Side-chain substitutions in an antibody Fv against an HTH arsR-type domain-containing protein

An arginine on one strand of the target, an HTH arsR-type domain-containing protein, lies among aromatic rings and an aspartate from the antibody. The site around it takes in a loop, a second strand and nearby helices.

Target sequence: MNVSSGETETAAGQPEGATSSLARLLIDRDEAERLAAVLKAIADPTRLQLLRLIERAPAGEACVADLTDCLGLRQPTVSHHLKVMTEAGLLTRERRGTWVWYAVDRGGLHRVRDILDRAA

Starting Fv: VH: EVQLVQSGAEVKKPGASVKVSCKASGYTFTSYFIHWVRQAPGQGLEWIGGIFPGDGKTFYRRKFQGRVTMTADTSTSTVYMELSSLRSEDTAVYYCARQPLTGTAFDYWGQGTLVTVSS VL: DVQVTQSPSSLSASVGDRVTITCRSSESIIFLDGYNALSWYLHKPGKAPQLLIYEASNRASGVPDRFSGSGSGTDFTLTISSLQPEDFATYYCQQGLFYTITFGQGTKVEIK

Predicted structure:
Amino acid sequence: MNVSSGETETAAGQPEGATSSLARLLIDRDEAERLAAVLKAIADPTRLQLLRLIERAPAGEACVADLTDCLGLRQPTVSHHLKVMTEAGLLTRERRGTWVWYAVDRGGLHRVRDILDRAA
Amino acid sequence: EVQLVQSGAEVKKPGASVKVSCKASGYTFTSYFIHWVRQAPGQGLEWIGGIFPGDGKTFYRRKFQGRVTMTADTSTSTVYMELSSLRSEDTAVYYCARQPLTGTAFDYWGQGTLVTVSS
Amino acid sequence: DVQVTQSPSSLSASVGDRVTITCRSSESIIFLDGYNALSWYLHKPGKAPQLLIYEASNRASGVPDRFSGSGSGTDFTLTISSLQPEDFATYYCQQGLFYTITFGQGTKVEIK
Repeated sequence: MNVSSGETETAAGQPEGATSSLARLLIDRDEAERLAAVLKAIADPTRLQLLRLIERAPAGEACVADLTDCLGLRQPTVSHHLKVMTEAGLLTRERRGTWVWYAVDRGGLHRVRDILDRAA
Repeated sequence: EVQLVQSGAEVKKPGASVKVSCKASGYTFTSYFIHWVRQAPGQGLEWIGGIFPGDGKTFYRRKFQGRVTMTADTSTSTVYMELSSLRSEDTAVYYCARQPLTGTAFDYWGQGTLVTVSS
Repeated sequence: DVQVTQSPSSLSASVGDRVTITCRSSESIIFLDGYNALSWYLHKPGKAPQLLIYEASNRASGVPDRFSGSGSGTDFTLTISSLQPEDFATYYCQQGLFYTITFGQGTKVEIK
């Protein structure tokens, strides 16, 4: 549910009365929630390792079997991490028979980079 | 019509290697996986590994890692499985089977190749 | 590896009987796109295995209506509604998630 600081969004208006000048700098709550979800998805040592492996893989993609071998984790654990990253928009996936291939979603990563650059 | 035709029966001594062929016809060879499955006497089906002839990528069951090599020859539409350091427990019927990219089932199987390992 | 276990290991039945075979996976075997990675095969001595059911419930081409598959995730069932003489065979389930292919140990259906 979108909730602004006690004011409703309208198509028409200037803010009512003596509104703080900081209110015009407030990012949308839904945008903040989406960005936070992406940042939470990469704030994990295993998922950072996965991101770098996939990003650096030949042709920019890697299959679950190779990722599992590299990390030395059980496949359900690796698949769970990949699911979290995919649902957050960081990865794309494609099933080829029994194998699943992952690639970095460039749009998702660029959005994170843009926010962090502005905060600097 | 899809067919997978395997090479004939083999008899080997312990420590030797065997190379079984699987010639595919009736479909685009490079667009489907080929897997190998074996059945030892009195036992169930055991998956060995697979290959995608389109790029040559292989994956082997850990039990066979280091002893099995799968290759594909696109000019003859033939997959080969070589198993080394044979033991008597490797005596089995070996099957090749096709797997579509869209699924995980093996839809067409070869006729089987009996490999006997005896001292 | 993901383990799949069939039950029973063998059974005796008569022509016309309803036969039910179960397959249980140690892990859920559904891909993220919803593909249910469970297949069933019929195997007779001296012949190659024959695909019966793919994606848990879809009959392969040419497979009679008496064969049906059901289940999802970890628990799957093959049902033969009215057993015919040609159905006495060993049946295997196969999982294909996790890049590792695993067969159940088999269920031998014998004439009573």

All structures here, and all verdicts on binding, are computed rather than measured. Antibody residues are marked VH or VL and numbered sequentially along each chain; unmarked residues belong to the target.

The arginine is R95, which initially meets VL F31, VL D33 and VL Y35 of CDR-L1. CDR-H3 runs along R95 to T98, and both chains contact W99. Each trial modifies the running best, beginning with the starting Fv.

1. Could VL L32→Y cost the binder some of its grip on the target? No, the predicted grip tightens. In CDR-L1, the leucine rests against K83 and R93, with a backbone hydrogen bond to R93. Tyrosine gives up K83 and that bond, but lies across R93, R95 and V100 and hydrogen-bonds to the R95 backbone. A broad ring with a polar tip probably suits these strands better. This variant becomes the running best.

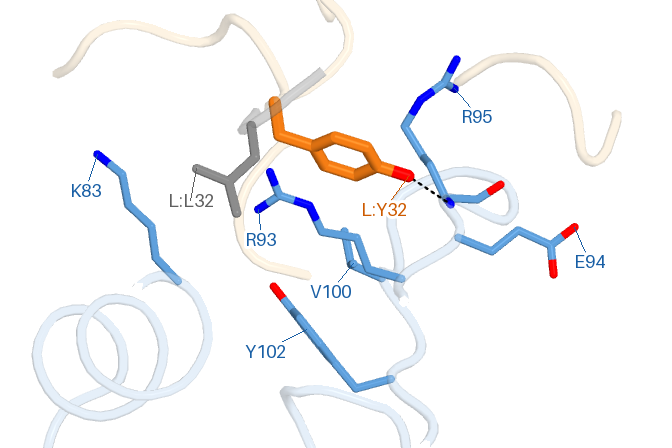
VL L32→Y beside K83, R93, R95 and V100, with the old side chain gray, the new one orange and target residues blue. Each close-up shows one of several predicted models, with close polar atoms joined by dashes; the text counts only contacts that most of the models share.

2. Do VL F31→N and VL Y99→D together raise, lower or preserve binding? They lower predicted binding sharply. VL F31 covers R95, T98 and V100, while VL Y99 in CDR-L3 contacts V64, A65, Q75 and W99. The variant cannot be placed reliably, so its contacts are unknown. Trading rings for small polar groups plausibly removes too much packing, but neither substitution can be blamed alone, and neither is kept.

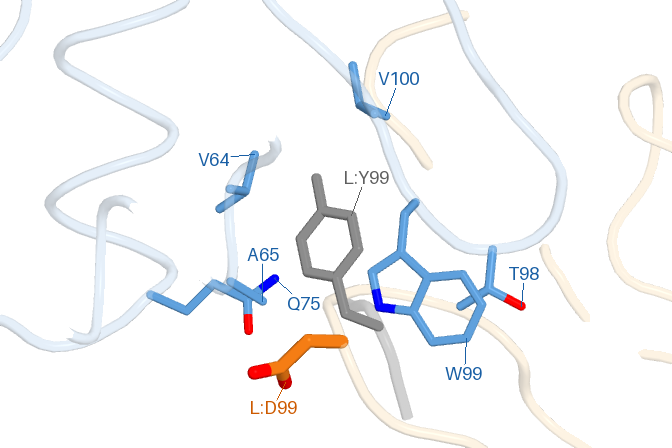
VL Y99→D with target V64, A65, Q75 and W99.

3. What do VL L97→Y and VL Y99→G do to affinity? They are predicted to raise it. VL L97 has no consistent contact, and its replacement only grazes T98. Glycine sheds the packing of VL Y99, but the backbones of VL G99 and VL F98 now hydrogen-bond to the T98 backbone, and VL F98 gains contact with V64. Removing a bulky ring may let CDR-L3 settle against the target loop, though the substitutions are not tested separately. Both join the running best.

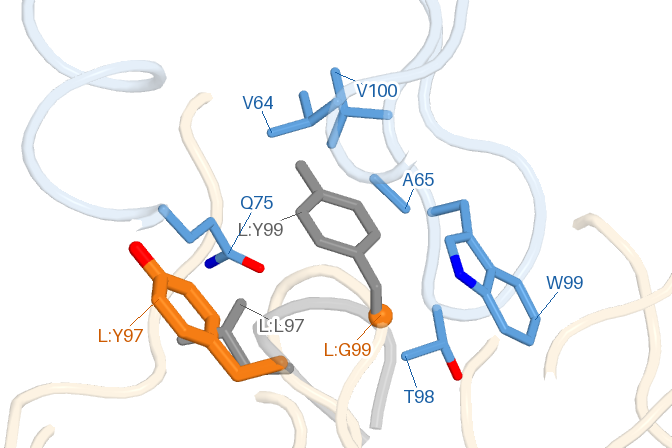
VL L97→Y and VL Y99→G near target V64, Q75, T98 and W99.

4. True or false: compared with the running best, VH K57→N changes binding very little? False; modelled binding deteriorates greatly. This CDR-H2 lysine forms a salt bridge with helix residue D66 and leans on W101. No dependable pose emerges for the variant, but a short, neutral asparagine cannot supply the salt bridge and probably lacks the reach for W101. The lysine stays.

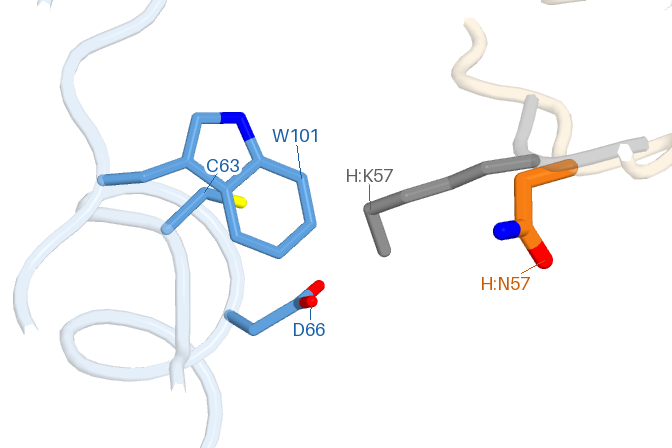
VH K57→N, laid onto the earlier design's pose, with target C63, D66 and W101.

5. Could VH P100→G with VL Y35→L loosen the binder's grip? Yes, the predicted grip loosens severely. The proline in CDR-H3 only brushes G97, while the tyrosine lies against R95. The variant's position on the target is uncertain. Leucine lacks an aromatic face for the arginine, and glycine may make CDR-H3 too flexible; either could explain the loss. Both are dropped.

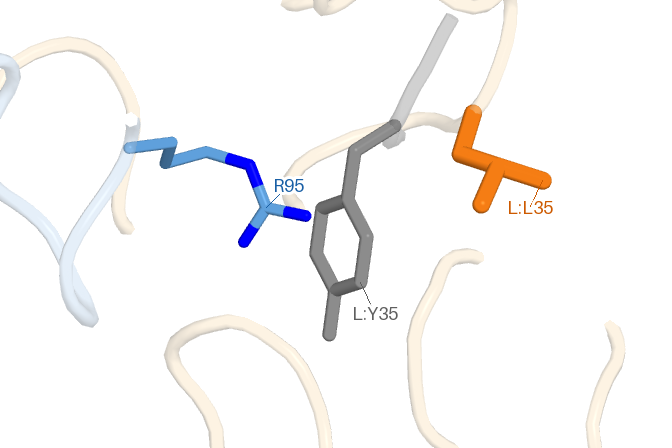
VL Y35→L, overlaid on the earlier design's pose, beside target R95.

6. Is binding raised, lowered or preserved by VH T104→V with VL Y35→N? Computed binding is much lower. VH T104 sits at the fringe of G97 and T98, and the ring against R95 is again removed. There is no trustworthy pose to inspect. The repeated loss points toward VL Y35, although the valine could contribute. The running best is unchanged.

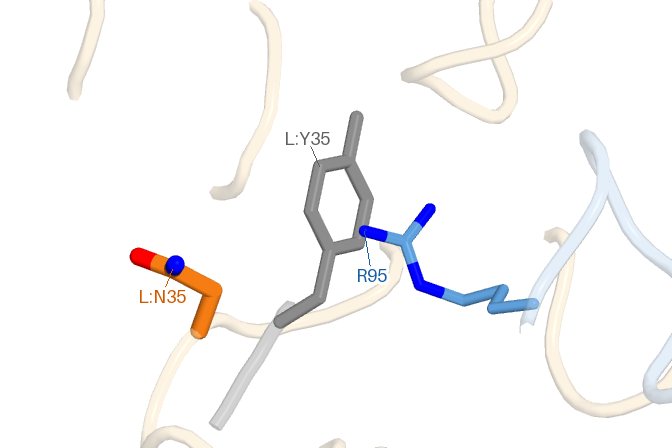
VL Y35→N, superimposed on the earlier design's pose, next to target R95.

7. What happens to affinity with VH F59→W and VL F98→N? Predicted affinity rises. Either ring at VH 59 sits against W99. VL F98 packs against V64, Q75 and V100; asparagine instead makes a backbone hydrogen bond with Q75 and a hydrogen bond to S79, keeping the main-chain link to T98. A small amide plausibly suits these polar helix residues, but the larger tryptophan may also help. Both are carried forward.

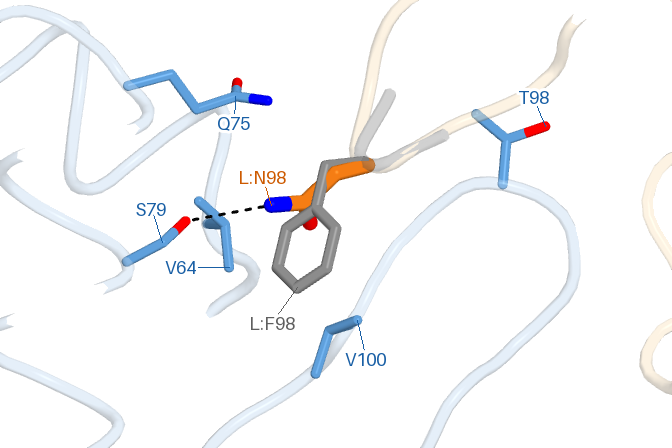
VL F98→N among target V64, Q75, S79, T98 and V100.

8. True or false: VH T104→H with VL G96→L makes little difference to binding? False; predicted binding falls steeply. Both original residues are small and have only glancing contact, at most, with the target loop around T98. Larger side chains may crowd that loop, though the variant yields no reliable pose to confirm this. Neither is kept.

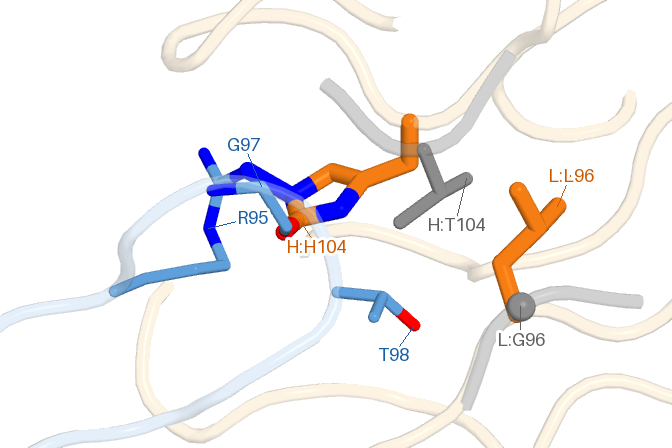
VH T104→H and VL G96→L with target R95, G97 and T98.

9. Could VH L101→P with VL Y35→K cost the binder some grip? Yes, the modelled grip loosens. Proline loses the leucine's packing against R96 but retains the backbone bond to G97. Lysine replaces the ring beside R95 with a positive charge. Repulsion is a likely cause, although this trial alone cannot separate the substitutions. The running best stands.

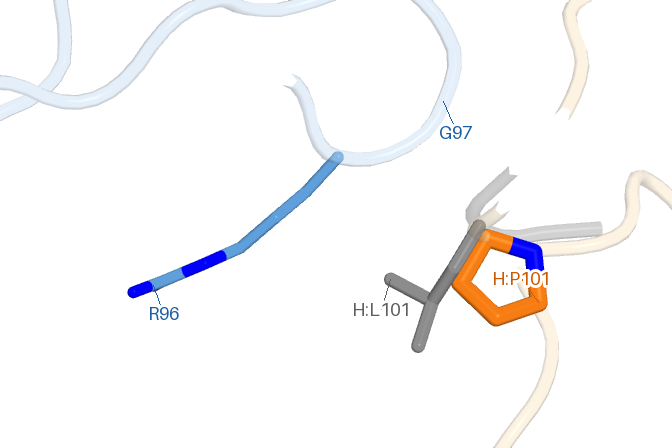
VH L101→P beside target R96 and G97.

10. Does pairing VH W59→F with VL Y35→K raise, lower or preserve binding? It lowers predicted binding. Phenylalanine keeps the contact with W99 and also reaches C63, while lysine again puts a like charge near R95. That charge is the clearer suspect, but the smaller ring may share responsibility. The pair is set aside.

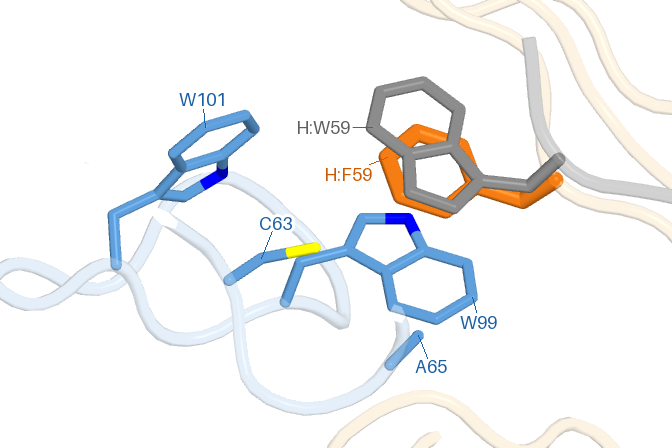
VH W59→F with target C63, A65, W99 and W101.

11. What do VH K57→M and VH W59→F do to affinity? They lower computed affinity greatly. Phenylalanine still meets W99, and methionine still meets W101, but the D66 salt bridge disappears. Elsewhere, T98 loses its hydrogen bond from VH Q99 and gains packing from VH T104. Together with trial 4, this suggests that VH 57 needs its charge, though methionine is not tested alone. Neither substitution is retained.

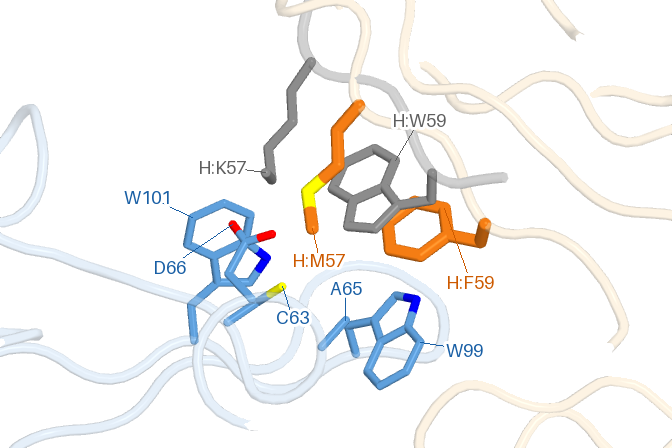
VH K57→M and VH W59→F near target D66, W99 and W101.

12. True or false: compared with the running best, VL F31→I changes binding very little? False; predicted binding deteriorates sharply. Phenylalanine spans R95, T98 and V100, whereas isoleucine contacts only R95. VH H35 also loses contact with W99. The ring appears to bridge the target's strands and loop in a way that isoleucine cannot, and it stays.

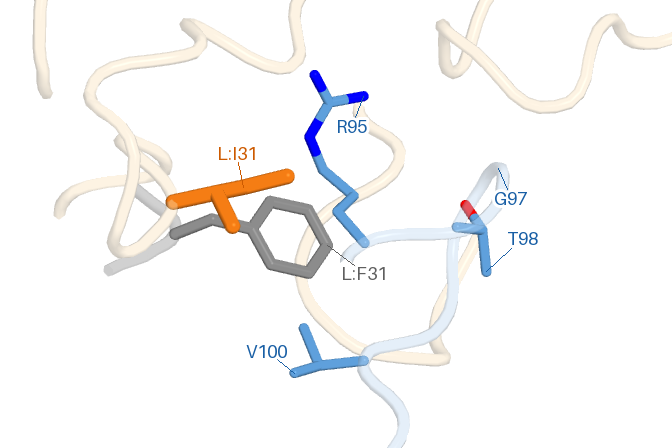
VL F31→I with target R95, G97, T98 and V100.

13. Could VL F31→L weaken the binder's hold? Yes, the predicted hold weakens, though less than with isoleucine. Leucine likewise keeps R95 and loses T98 and V100, but the contact between VH H35 and W99 survives. Branching farther from the backbone may be easier to accommodate, while still not matching the ring's reach. Phenylalanine remains.

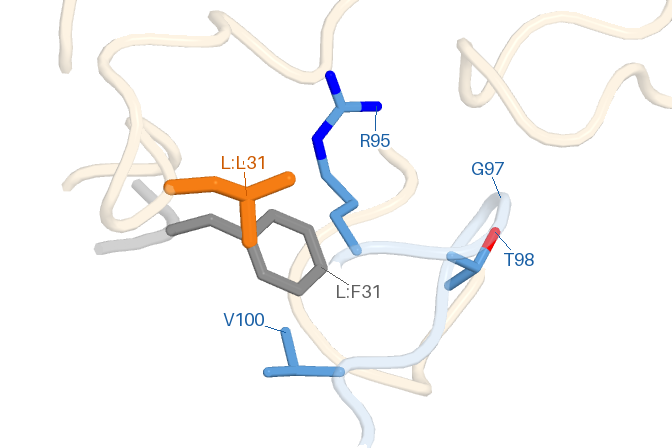
VL F31→L beside target R95, G97, T98 and V100.

14. Do VH G103→E and VL F31→N raise, lower or preserve binding? They lower modelled binding by a wide margin. Glutamate, like glycine, only skims R95, G97 and T98. Asparagine keeps R95 but loses T98 and V100, and VL N98 loses its backbone bond to T98. This fits the other losses at VL 31, although a cost from glutamate cannot be excluded. Both are dropped.

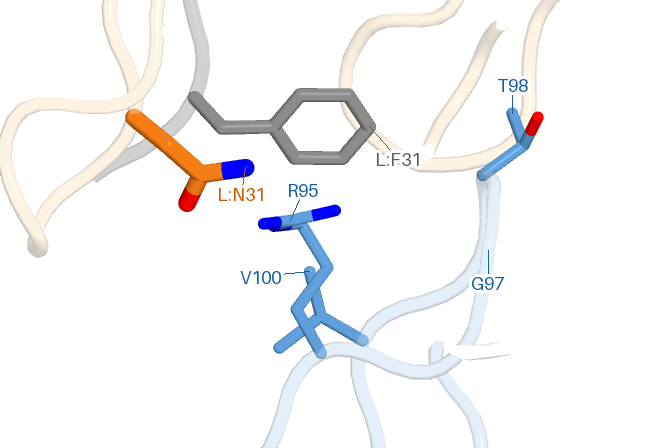
VL F31→N near target R95, G97, T98 and V100.

15. What does VH L101→P alone do to affinity? It leaves predicted affinity about the same. Packing against R96 goes, while the backbone bond to G97 persists; T98 gains contact with VH T104 and loses its bond from VH Q99. The leucine side chain seems dispensable, which points to VL Y35→K as the main cost in trial 9. The running best keeps leucine.

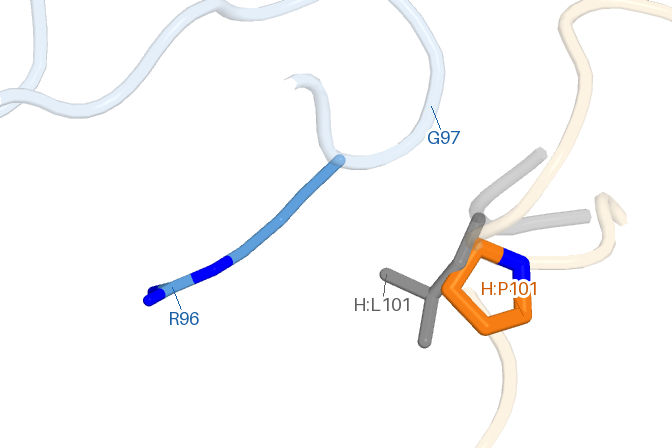
VH L101→P with target R96 and G97.

The best design overall comes from trial 7 and carries VH F59→W, VL L32→Y, VL L97→Y, VL F98→N and VL Y99→G. It is predicted to bind far better than the start, with moderate confidence in the modelled interface.

Final Fv: VH: EVQLVQSGAEVKKPGASVKVSCKASGYTFTSYFIHWVRQAPGQGLEWIGGIFPGDGKTWYRRKFQGRVTMTADTSTSTVYMELSSLRSEDTAVYYCARQPLTGTAFDYWGQGTLVTVSS VL: DVQVTQSPSSLSASVGDRVTITCRSSESIIFYDGYNALSWYLHKPGKAPQLLIYEASNRASGVPDRFSGSGSGTDFTLTISSLQPEDFATYYCQQGYNGTITFGQGTKVEIK

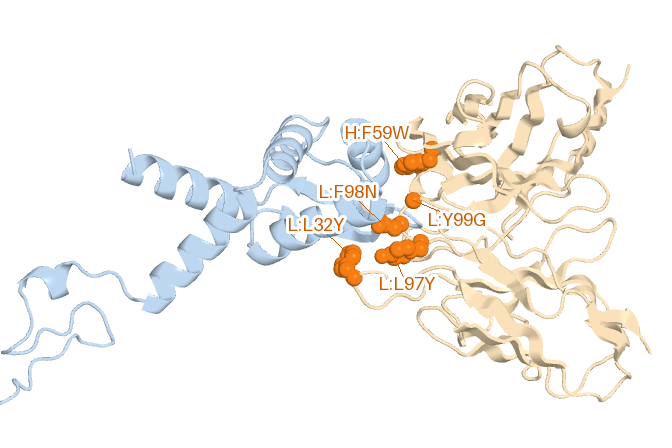
The final complex, with the target pale blue, the binder pale orange and side chains that differ from the start as orange spheres.

The predictions favor aromatic side chains around R95: phenylalanine at VL 31, tyrosine at VL 32 and, on evidence from paired substitutions, tyrosine at VL 35, alongside the untested VL D33 salt bridge. They favor a long, positive side chain at VH 57 for D66 and W101. In CDR-L3, they favor asparagine at VL 98 for Q75 and S79, and glycine at VL 99 for backbone pairing with T98, although these gains come with VH W59 and VL Y97 respectively. VH 101 accepts leucine or proline, both keeping the bond to G97. The changes to avoid are removing rings from around R95, placing a positive charge at VL 35, neutralizing VH 57, and enlarging VH 104 and VL 96 together.